# Reading a Nanobody's Interface with an Amidohydrolase

The nanobody covers a largely helical surface on an amidohydrolase from Actinomycetota, where methionines and tyrosines lie among charged side chains. The target sequence may represent just one domain of the protein.

Target sequence: MAGIHDVNVIDLVTHFPESGEYALIMIETRPWTDSPEQLFQLREKINNYAMFAMDEGMIRAYPQAAGKPLCIRLDCPNPPSTQVAGLIEHARQYLADYKIRFVVNVLG

Starting nanobody: QLQLVESGGGLVQAGGSMRLSCAASGSISNQIMGWHRQAPGKQRELVAAIGRGATVYDDSVKGRFTISRDNTKNTVYLQMNSLKVEDTAVYYCARRGDIKRGDDYWGQGTQVTVSS

The predicted pose of the binder on its target:
Amino acid sequence: MAGIHDVNVIDLVTHFPESGEYALIMIETRPWTDSPEQLFQLREKINNYAMFAMDEGMIRAYPQAAGKPLCIRLDCPNPPSTQVAGLIEHARQYLADYKIRFVVNVLG
Amino acid sequence: QLQLVESGGGLVQAGGSMRLSCAASGSISNQIMGWHRQAPGKQRELVAAIGRGATVYDDSVKGRFTISRDNTKNTVYLQMNSLKVEDTAVYYCARRGDIKRGDDYWGQGTQVTVSS
């Protein structure tokens, strides 16, 4: 089952034709509550996505992504809280060193 | 406590080659490791990174530099070919830490000087 609560799963992999990027999408369906558990799950999920993006196994699983720019996207139901936004900013800075964009998509 | 020690730097002529080594005091096999450099008066910048097989290079070094690792020796390497004067910098080995904290571990650096 997809979701931030399952920190070891890549929820969705897709191609964005407009940007040419391959996106690794993580999905949060729960509202942001800033609970220690939800924040831990988000941090662990982001860490696991970064490690997957830097793993030869990714290209073996998705050979069409070879040589393409990469993006990690968080889909969530409402705008991140201040605390969640702080974690996201650190993730964006970390991932930028590896040429990976981090994008937040608020579903509404 | 992980310690990182760089070696292999020195003086080299433009167009030459040099290999840097980074010895780690503990296992690096499941870590994202990297080389950064800092030229005089400039900010420290990423040169290359290696995860579990995947690599990333700054555009200025692509095709000239190769990052690699030997997990049995807990060592990361940077092979630098076709060196340019612009590559002159202190080169730092790094282990990237938890996303929340950024990198926790840096070496002391090794000087690379490319003369024309």
């Amino acid at each position: 089952m997809a979701g931030i609560h399952d920190v070891n799963v890549i929820d969705l992999v897709t191609h964005f034709p407009e940007s040419g990027e391959y996106a690794l999408i993580m999905i949060e369906t729960r509202p942001w509550t800033d609970s220690p558990e939800q924040l831990f799950q988000l941090r662990e999920k982001i860490n696991n996505y970064a490690m997957f993006a830097m793993d030869e196994g990714m290209i073996r699983a998705y050979p069409q992504a070879a040589g393409k720019p990469l993006c990690i996207r968080l889909d969530c139901p409402n705008p991140p809280s201040t605390q969640v936004a702080g974690l996201i900013e650190h993730a964006r800075q970390y991932l930028a060193d590896y040429k990976i964009r981090f994008v937040v998509n608020v579903l509404g | 406590q992980l310690q990182l020690v760089e070696s292999g730097g020195g003086l080299v002529q433009a167009g030459g080659s040099m290999r840097l080594s980074c010895a780690a005091s503990g296992s690096i096999s499941n870590q994202i490791m990297g080389w950064h450099r800092q030229a005089p008066g400039k900010q420290r910048e990423l040169v290359a990174a290696i995860g579990r097989g995947a690599t990333v290079y700054d555009d200025s070094v692509k095709g000239r530099f190769t990052i690699s690792r030997d997990n049995t020796k807990n060592t990361v390497y940077l092979q630098m070919n076709s060196l340019k004067v612009e590559d002159t910098a202190v080169y730092y080995c790094a282990r990237r830490g938890d996303i929340k904290r950024g990198d926790d571990y840096w070496g002391q650096g090794t000087q690379v000087t490319v003369s024309s």

All structures and binding changes described here are computed predictions, and none is a laboratory measurement. Numbering runs sequentially along each chain, without an antibody scheme. Each trial mutates the working design, the best nanobody so far, whose binding loops are CDR1, CDR2 and CDR3.

## Ile32→Val and Ile99→Val

What happens when two binder isoleucines each lose a carbon? Ile32 in CDR1 rests against target Met51, Met54 and Tyr98, while Ile99 in CDR3 meets target Ile46, Asn47, Ala91 and Tyr94.

Computed binding goes down, and the variant has no reliable bound structure. Looser hydrophobic packing is plausible, but this trial cannot separate the mutations.

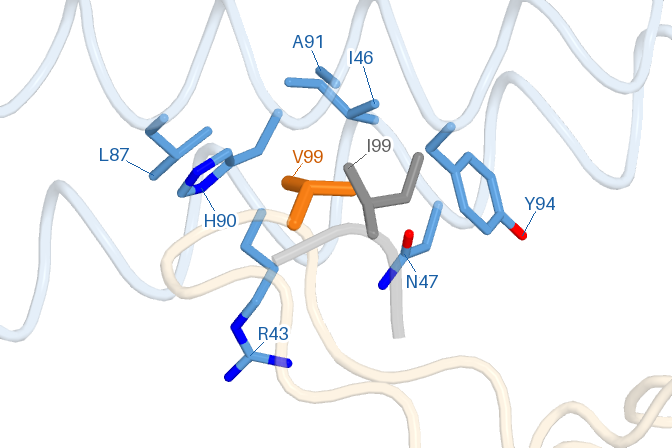
Ile99→Val near target Ile46, Asn47 and Tyr94, with the old side chain gray, the new one orange and target residues blue. In every panel, a dashed line is a polar contact in that particular model; the text counts only contacts that most of the models share.

## Arg52→Thr

Can threonine replace Arg52 in CDR2? The arginine touches target Met51, forms a salt bridge with target Asp55 and shares backbone hydrogen bonds with target Met54 and Glu56.

The swap sends computed binding down. The new contacts are uncertain, but a short, neutral threonine cannot make the salt bridge, which probably matters.

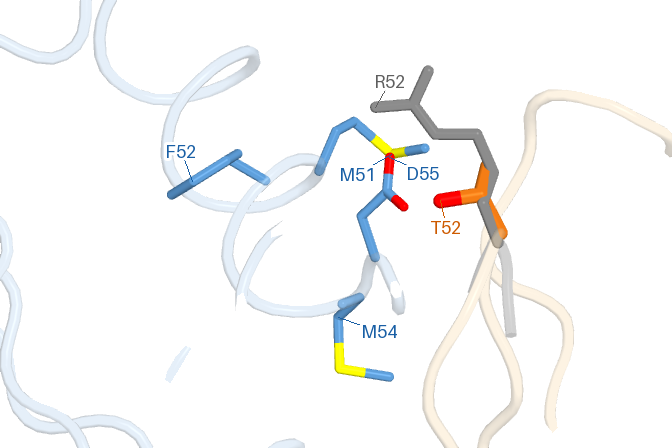
Arg52→Thr laid onto the earlier pose, beside target Met51 and Asp55.

## Gly53→Arg and Arg96→Tyr

How do arginine at 53 and tyrosine at 96 fare together? Gly53 in CDR2 grazes target Met54 and Glu56, and Arg96 in CDR3 contacts target Tyr94 and Tyr98 while pairing with target Asp97.

Together they bring computed binding down. No dependable pose emerges, so crowding at either position is only a possible explanation.

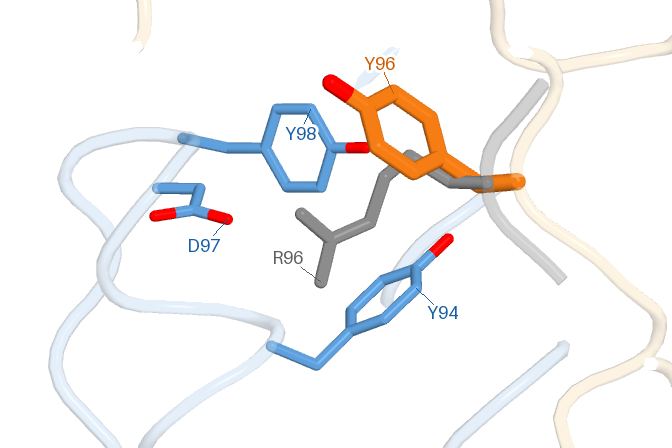
Arg96→Tyr laid onto the earlier pose, beside target Tyr94, Asp97 and Tyr98.

## Arg52→Trp and Gly53→His

What if two rings enter CDR2, where Arg52 pairs with target Asp55 and Gly53 skims target Met54 and Glu56?

Computed binding goes down, leaving the placement unclear. The arginine's charge is gone, and the rings may also strain a stretch of backbone that hydrogen-bonds directly to the target.

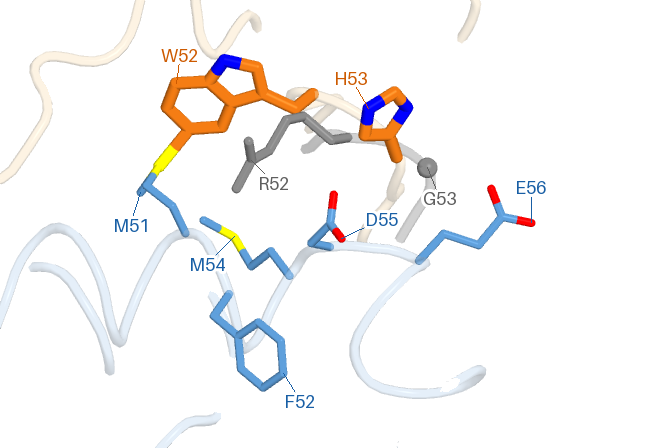
Arg52→Trp and Gly53→His near target Met54, Asp55 and Glu56.

## Ala54→Ser

What does adding a hydroxyl do to Ala54 in CDR2? This alanine lies against target Met54 and Asp55 and hydrogen-bonds to the methionine's backbone.

With serine, computed binding goes down. Its contacts cannot be assigned, though a hydroxyl might lose water here without finding a replacement partner.

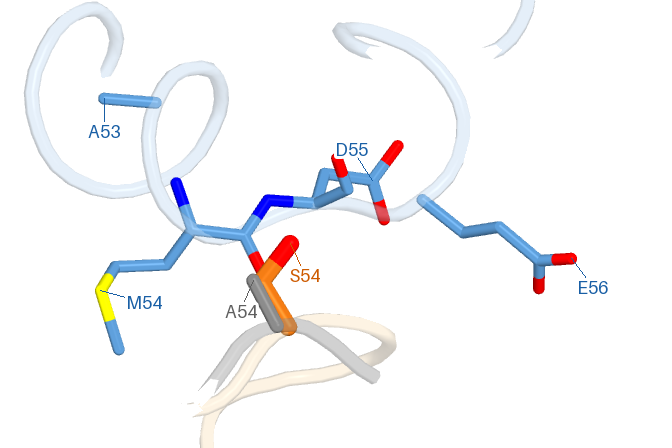
Ala54→Ser beside target Met54 and Asp55.

## Arg96→Tyr and Asp98→Leu

How does CDR3 respond to trading two charges for bulky neutral groups? Its Arg96 forms a salt bridge with target Asp97, and its Asp98 forms one with target Arg43 while sitting near target Glu44.

Computed binding moves down, with no trustworthy pose. The replacements may fit poorly, but neither can be singled out.

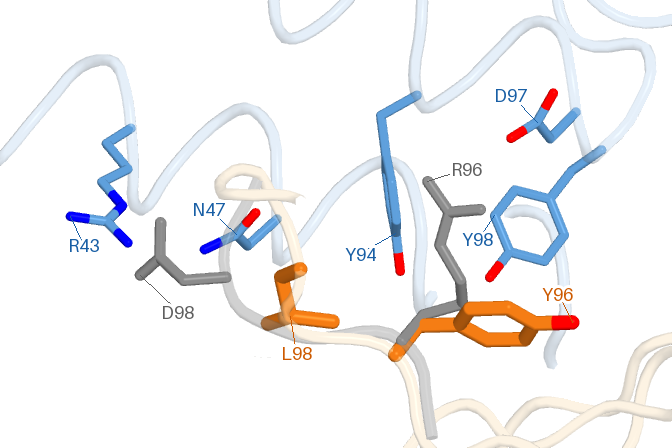
Arg96→Tyr and Asp98→Leu near target Arg43, Tyr94 and Asp97.

## Lys100→Asp

What follows from reversing the charge of Lys100 in CDR3, which lies against target Arg43 and Leu87?

Computed binding goes up sharply, and this variant becomes the working design. Binder Asp100 still touches target Leu87 and takes over the salt bridge to target Arg43 from binder Asp98, which now meets target Asn47. Removing a positive charge beside an arginine probably relieves repulsion, while the acid adds attraction.

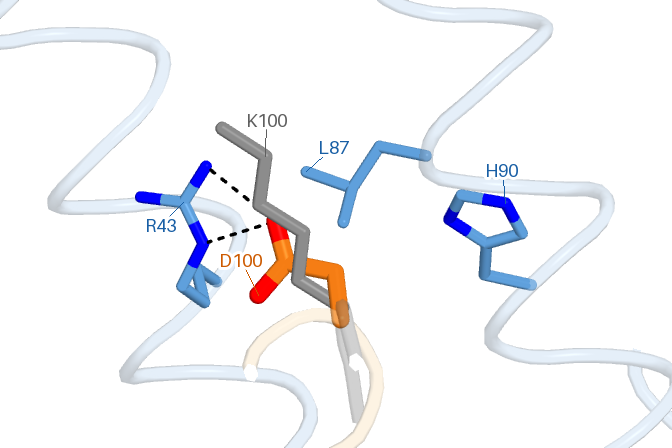
Lys100→Asp beside target Arg43, Leu87 and His90.

## Arg52→His

Can histidine stand in for binder Arg52, with its salt bridge to target Asp55 and backbone bonds to target Met54 and Glu56?

Here computed binding goes down. Histidine touches and hydrogen-bonds to target Asp55, but the salt bridge and both backbone bonds disappear, and binder Val56 and Tyr57 release target Lys99. The shorter, mostly neutral side chain seems to anchor CDR2 less well.

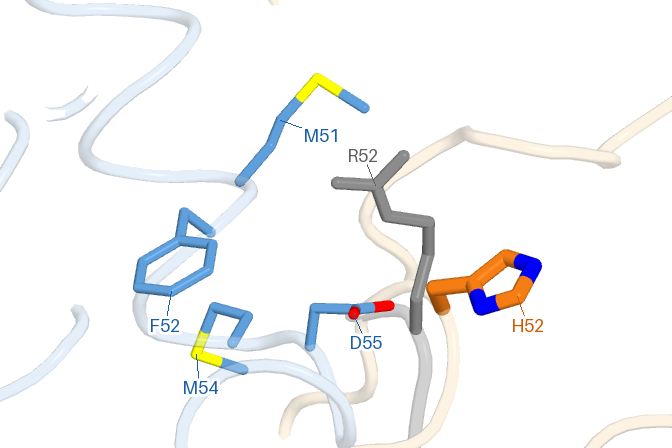
Arg52→His near target Met51, Met54 and Asp55.

## Ile32→Val

What does valine do on its own in place of binder Ile32, which nestles among target Met51, Met54 and Tyr98?

Computed binding goes down steeply. No reliable structure shows why, but isoleucine's extra carbon may be needed to fill the space between these hydrophobic side chains.

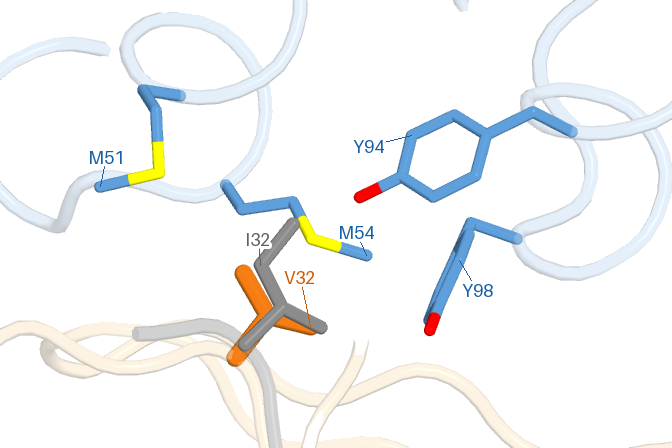
Ile32→Val among target Met51, Met54 and Tyr98.

## Arg96→Glu and Asp98→Gly

What happens when CDR3 reverses one charge and drops another? Its Arg96 contacts target Tyr94, Asp97 and Tyr98, and its Asp98 touches target Asn47 near the negative target Glu44.

Computed binding holds about level, so the working design stays. Both new residues make only glancing contacts, and the salt bridge to target Asp97 is lost. Either that bridge contributes little, or removing an acid near target Glu44 offsets its loss.

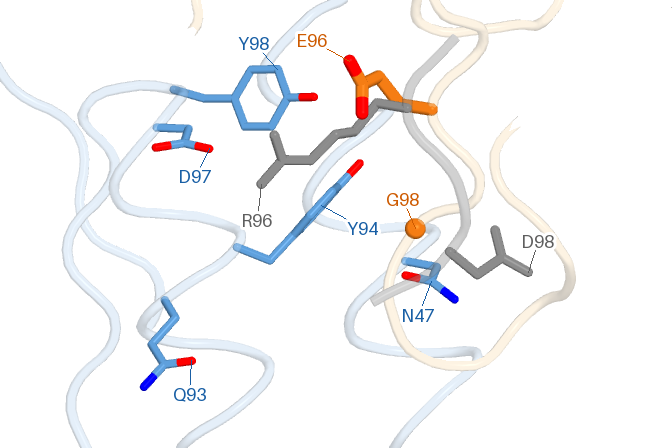
Arg96→Glu and Asp98→Gly near target Asn47, Tyr94 and Asp97.

## Val56→Tyr and Asp98→His

How do larger rings suit these two sites? Val56 in CDR2 sits against target Met54, Tyr98 and Lys99, and binder Asp98 against target Asn47.

The pair drives computed binding far down and leaves the pose unresolved. Tyrosine may be too large for the valine's space, although histidine could also contribute.

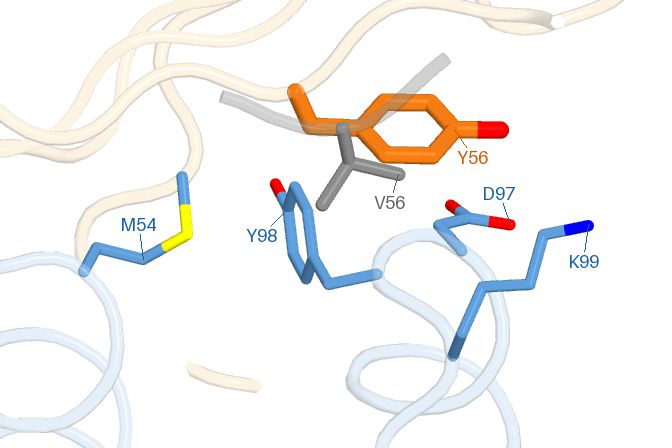
Val56→Tyr beside target Met54, Tyr98 and Lys99.

## Gly97→Pro

What comes of stiffening CDR3 with proline at Gly97, whose backbone hydrogen-bonds to target Tyr94?

Computed binding goes down. The hydrogen bond survives, so the contacts do not explain the result. Proline may restrict the shapes the loop can adopt.

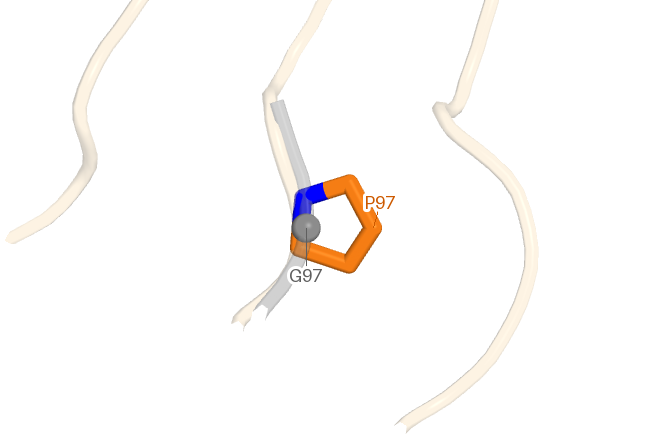
Gly97→Pro, with no target residue near enough to draw.

## Arg52→Gly and Val56→Thr

What if CDR2 sheds one side chain and makes another polar? Its Arg52 engages target Met51 and Asp55, and its Val56 touches target Met54, Tyr98 and Lys99.

This combination takes computed binding down. Glycine retains only the backbone bond to target Met54, and threonine only the contact with target Tyr98. The sparser CDR2 interface likely outweighs a new backbone bond from binder Ile99 to target His90.

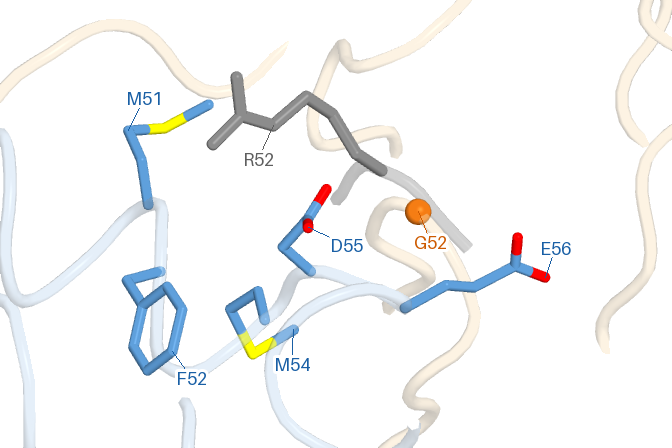
Arg52→Gly near target Met51, Met54 and Asp55.

## Asp98→Gly and Ile99→Leu

How do glycine and leucine fare side by side in CDR3? Binder Asp98 touches target Asn47 near target Glu44, while binder Ile99 contacts target Arg43, Ile46, Leu87, Ala91 and Tyr94.

Computed binding goes up, and both mutations join the working design. Leucine keeps the isoleucine's contacts and adds target His90. Binder Asp100 trades its salt bridge for a hydrogen bond to that histidine, and binder Arg96 loses its packing against the target tyrosines. Less repulsion from target Glu44 and a reseated loop could both help.

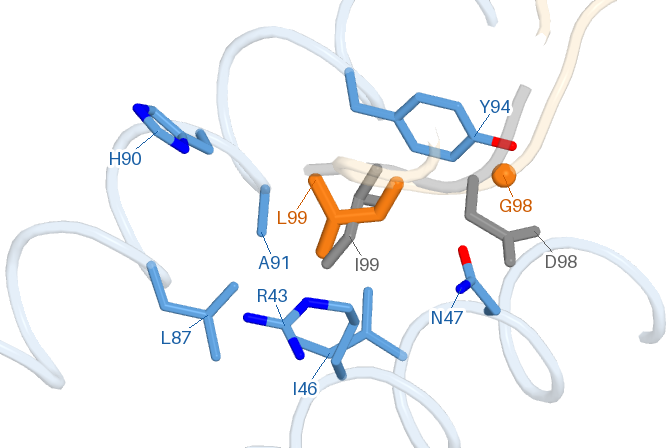
Asp98→Gly and Ile99→Leu near target Asn47, His90 and Tyr94.

## Gln31→Tyr and Leu99→Val

What results from a ring in CDR1 and a smaller side chain in CDR3? Binder Gln31 has no lasting target contact, whereas binder Leu99 touches target Arg43, Ile46, Leu87, His90, Ala91 and Tyr94.

Computed binding goes up by a wide margin, and both mutations are carried forward. Binder Tyr31 only brushes target Met51. Binder Val99 fits against target Asn47, His90, Ala91 and Tyr94, and binder Asp100 gains a backbone hydrogen bond to target Arg43. Valine may let this version of the loop settle more snugly, but its share cannot be separated from the tyrosine's.

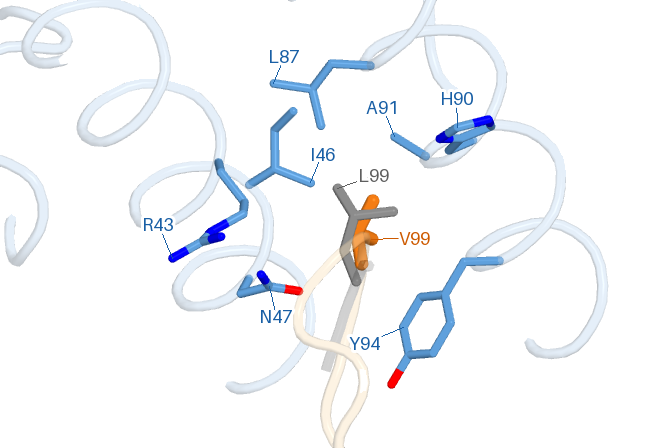
Leu99→Val among target Asn47, His90, Ala91 and Tyr94.

## Gly53→Val and Val56→Tyr

How does CDR2 take extra bulk at Gly53, which lightly touches target Met54 and Glu56, and at Val56, which meets target Met54, Tyr98 and Lys99?

Computed binding goes down a long way. The new valine contacts target Glu56, but tyrosine keeps only target Tyr98, and binder Arg52 and Tyr57 lose their backbone bonds to the target. The added volume probably pushes the loop out of position.

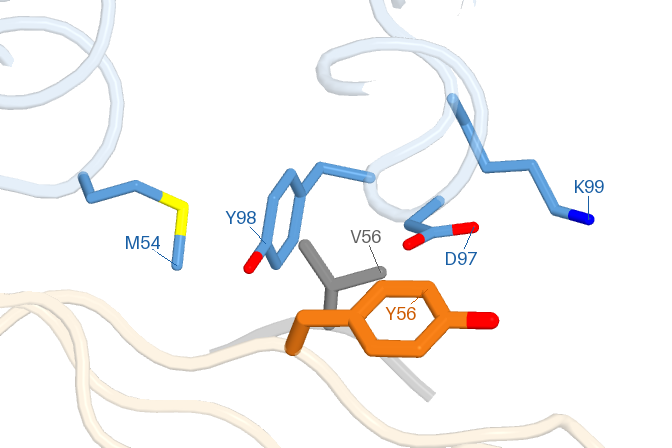
Val56→Tyr near target Met54, Asp97, Tyr98 and Lys99.

## Arg101→Glu

What does charge reversal do at Arg101 in CDR3? It lies near the positive target Arg43, forms a salt bridge with target Glu44 and touches target Asn47.

The reversal brings computed binding down. Glutamate finds no stable partner, and the contacts of binder Val99 shift. Pairing with target Glu44 appears to be worth more than avoiding the nearby like charge.

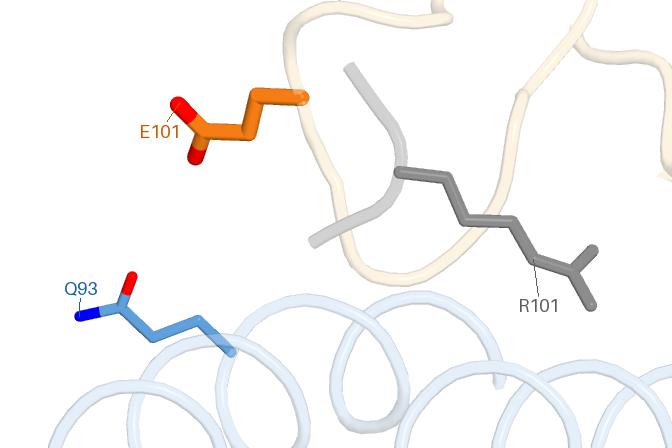
Arg101→Glu near target Gln93, with the old binder laid onto the new pose.

## Tyr31→Phe and Ile32→Pro

What if CDR1 loses a hydroxyl and gains a proline? Its Tyr31 grazes target Met51, and its Ile32 contacts target Met51, Met54 and Tyr98.

Computed binding goes down heavily. Phenylalanine makes no persistent contact, while proline keeps both methionines but misses target Tyr98. Poorer filling at binder position 32 would agree with the valine result, though a changed backbone or the missing hydroxyl may contribute.

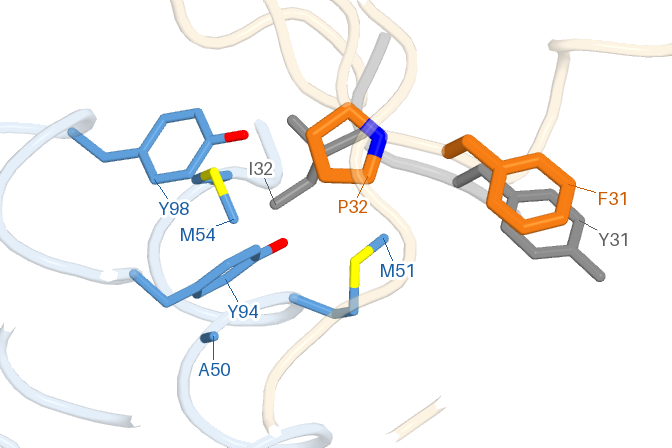
Tyr31→Phe and Ile32→Pro near target Met51, Met54 and Tyr98.

## What the target wants from a binder

The best design carries Gln31→Tyr, Asp98→Gly, Ile99→Val and Lys100→Asp. Its computed binding is far above that of the start, and its interface is confidently predicted.

Final nanobody: QLQLVESGGGLVQAGGSMRLSCAASGSISNYIMGWHRQAPGKQRELVAAIGRGATVYDDSVKGRFTISRDNTKNTVYLQMNSLKVEDTAVYYCARRGGVDRGDDYWGQGTQVTVSS

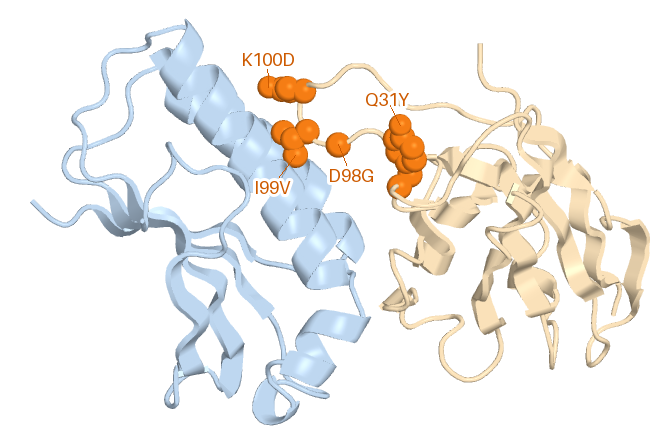
The final complex, with the target pale blue, the binder pale orange and side chains that differ from the start as orange spheres.

Around target Met51, Met54 and Tyr98, the predictions favor closely fitted hydrophobic side chains: isoleucine at binder position 32, alanine at 54 and valine at 56. They also favor binder Arg52, which pairs with target Asp55 while its backbone hydrogen-bonds to the target's.

In CDR3, the favored arrangement is glycine at 98, a compact hydrophobic residue at 99, an acid at 100 near target Arg43 and His90, and arginine at 101 facing target Glu44. Support for binder Gly98, Val99 and Tyr31 comes only from paired mutations, so their individual value is less certain.

The predictions argue against shortening binder Ile32, replacing binder Arg52, or giving the binder serine at 54, proline at 97, lysine at 100 or glutamate at 101. Paired trials also suggest avoiding extra bulk at binder positions 53 and 56.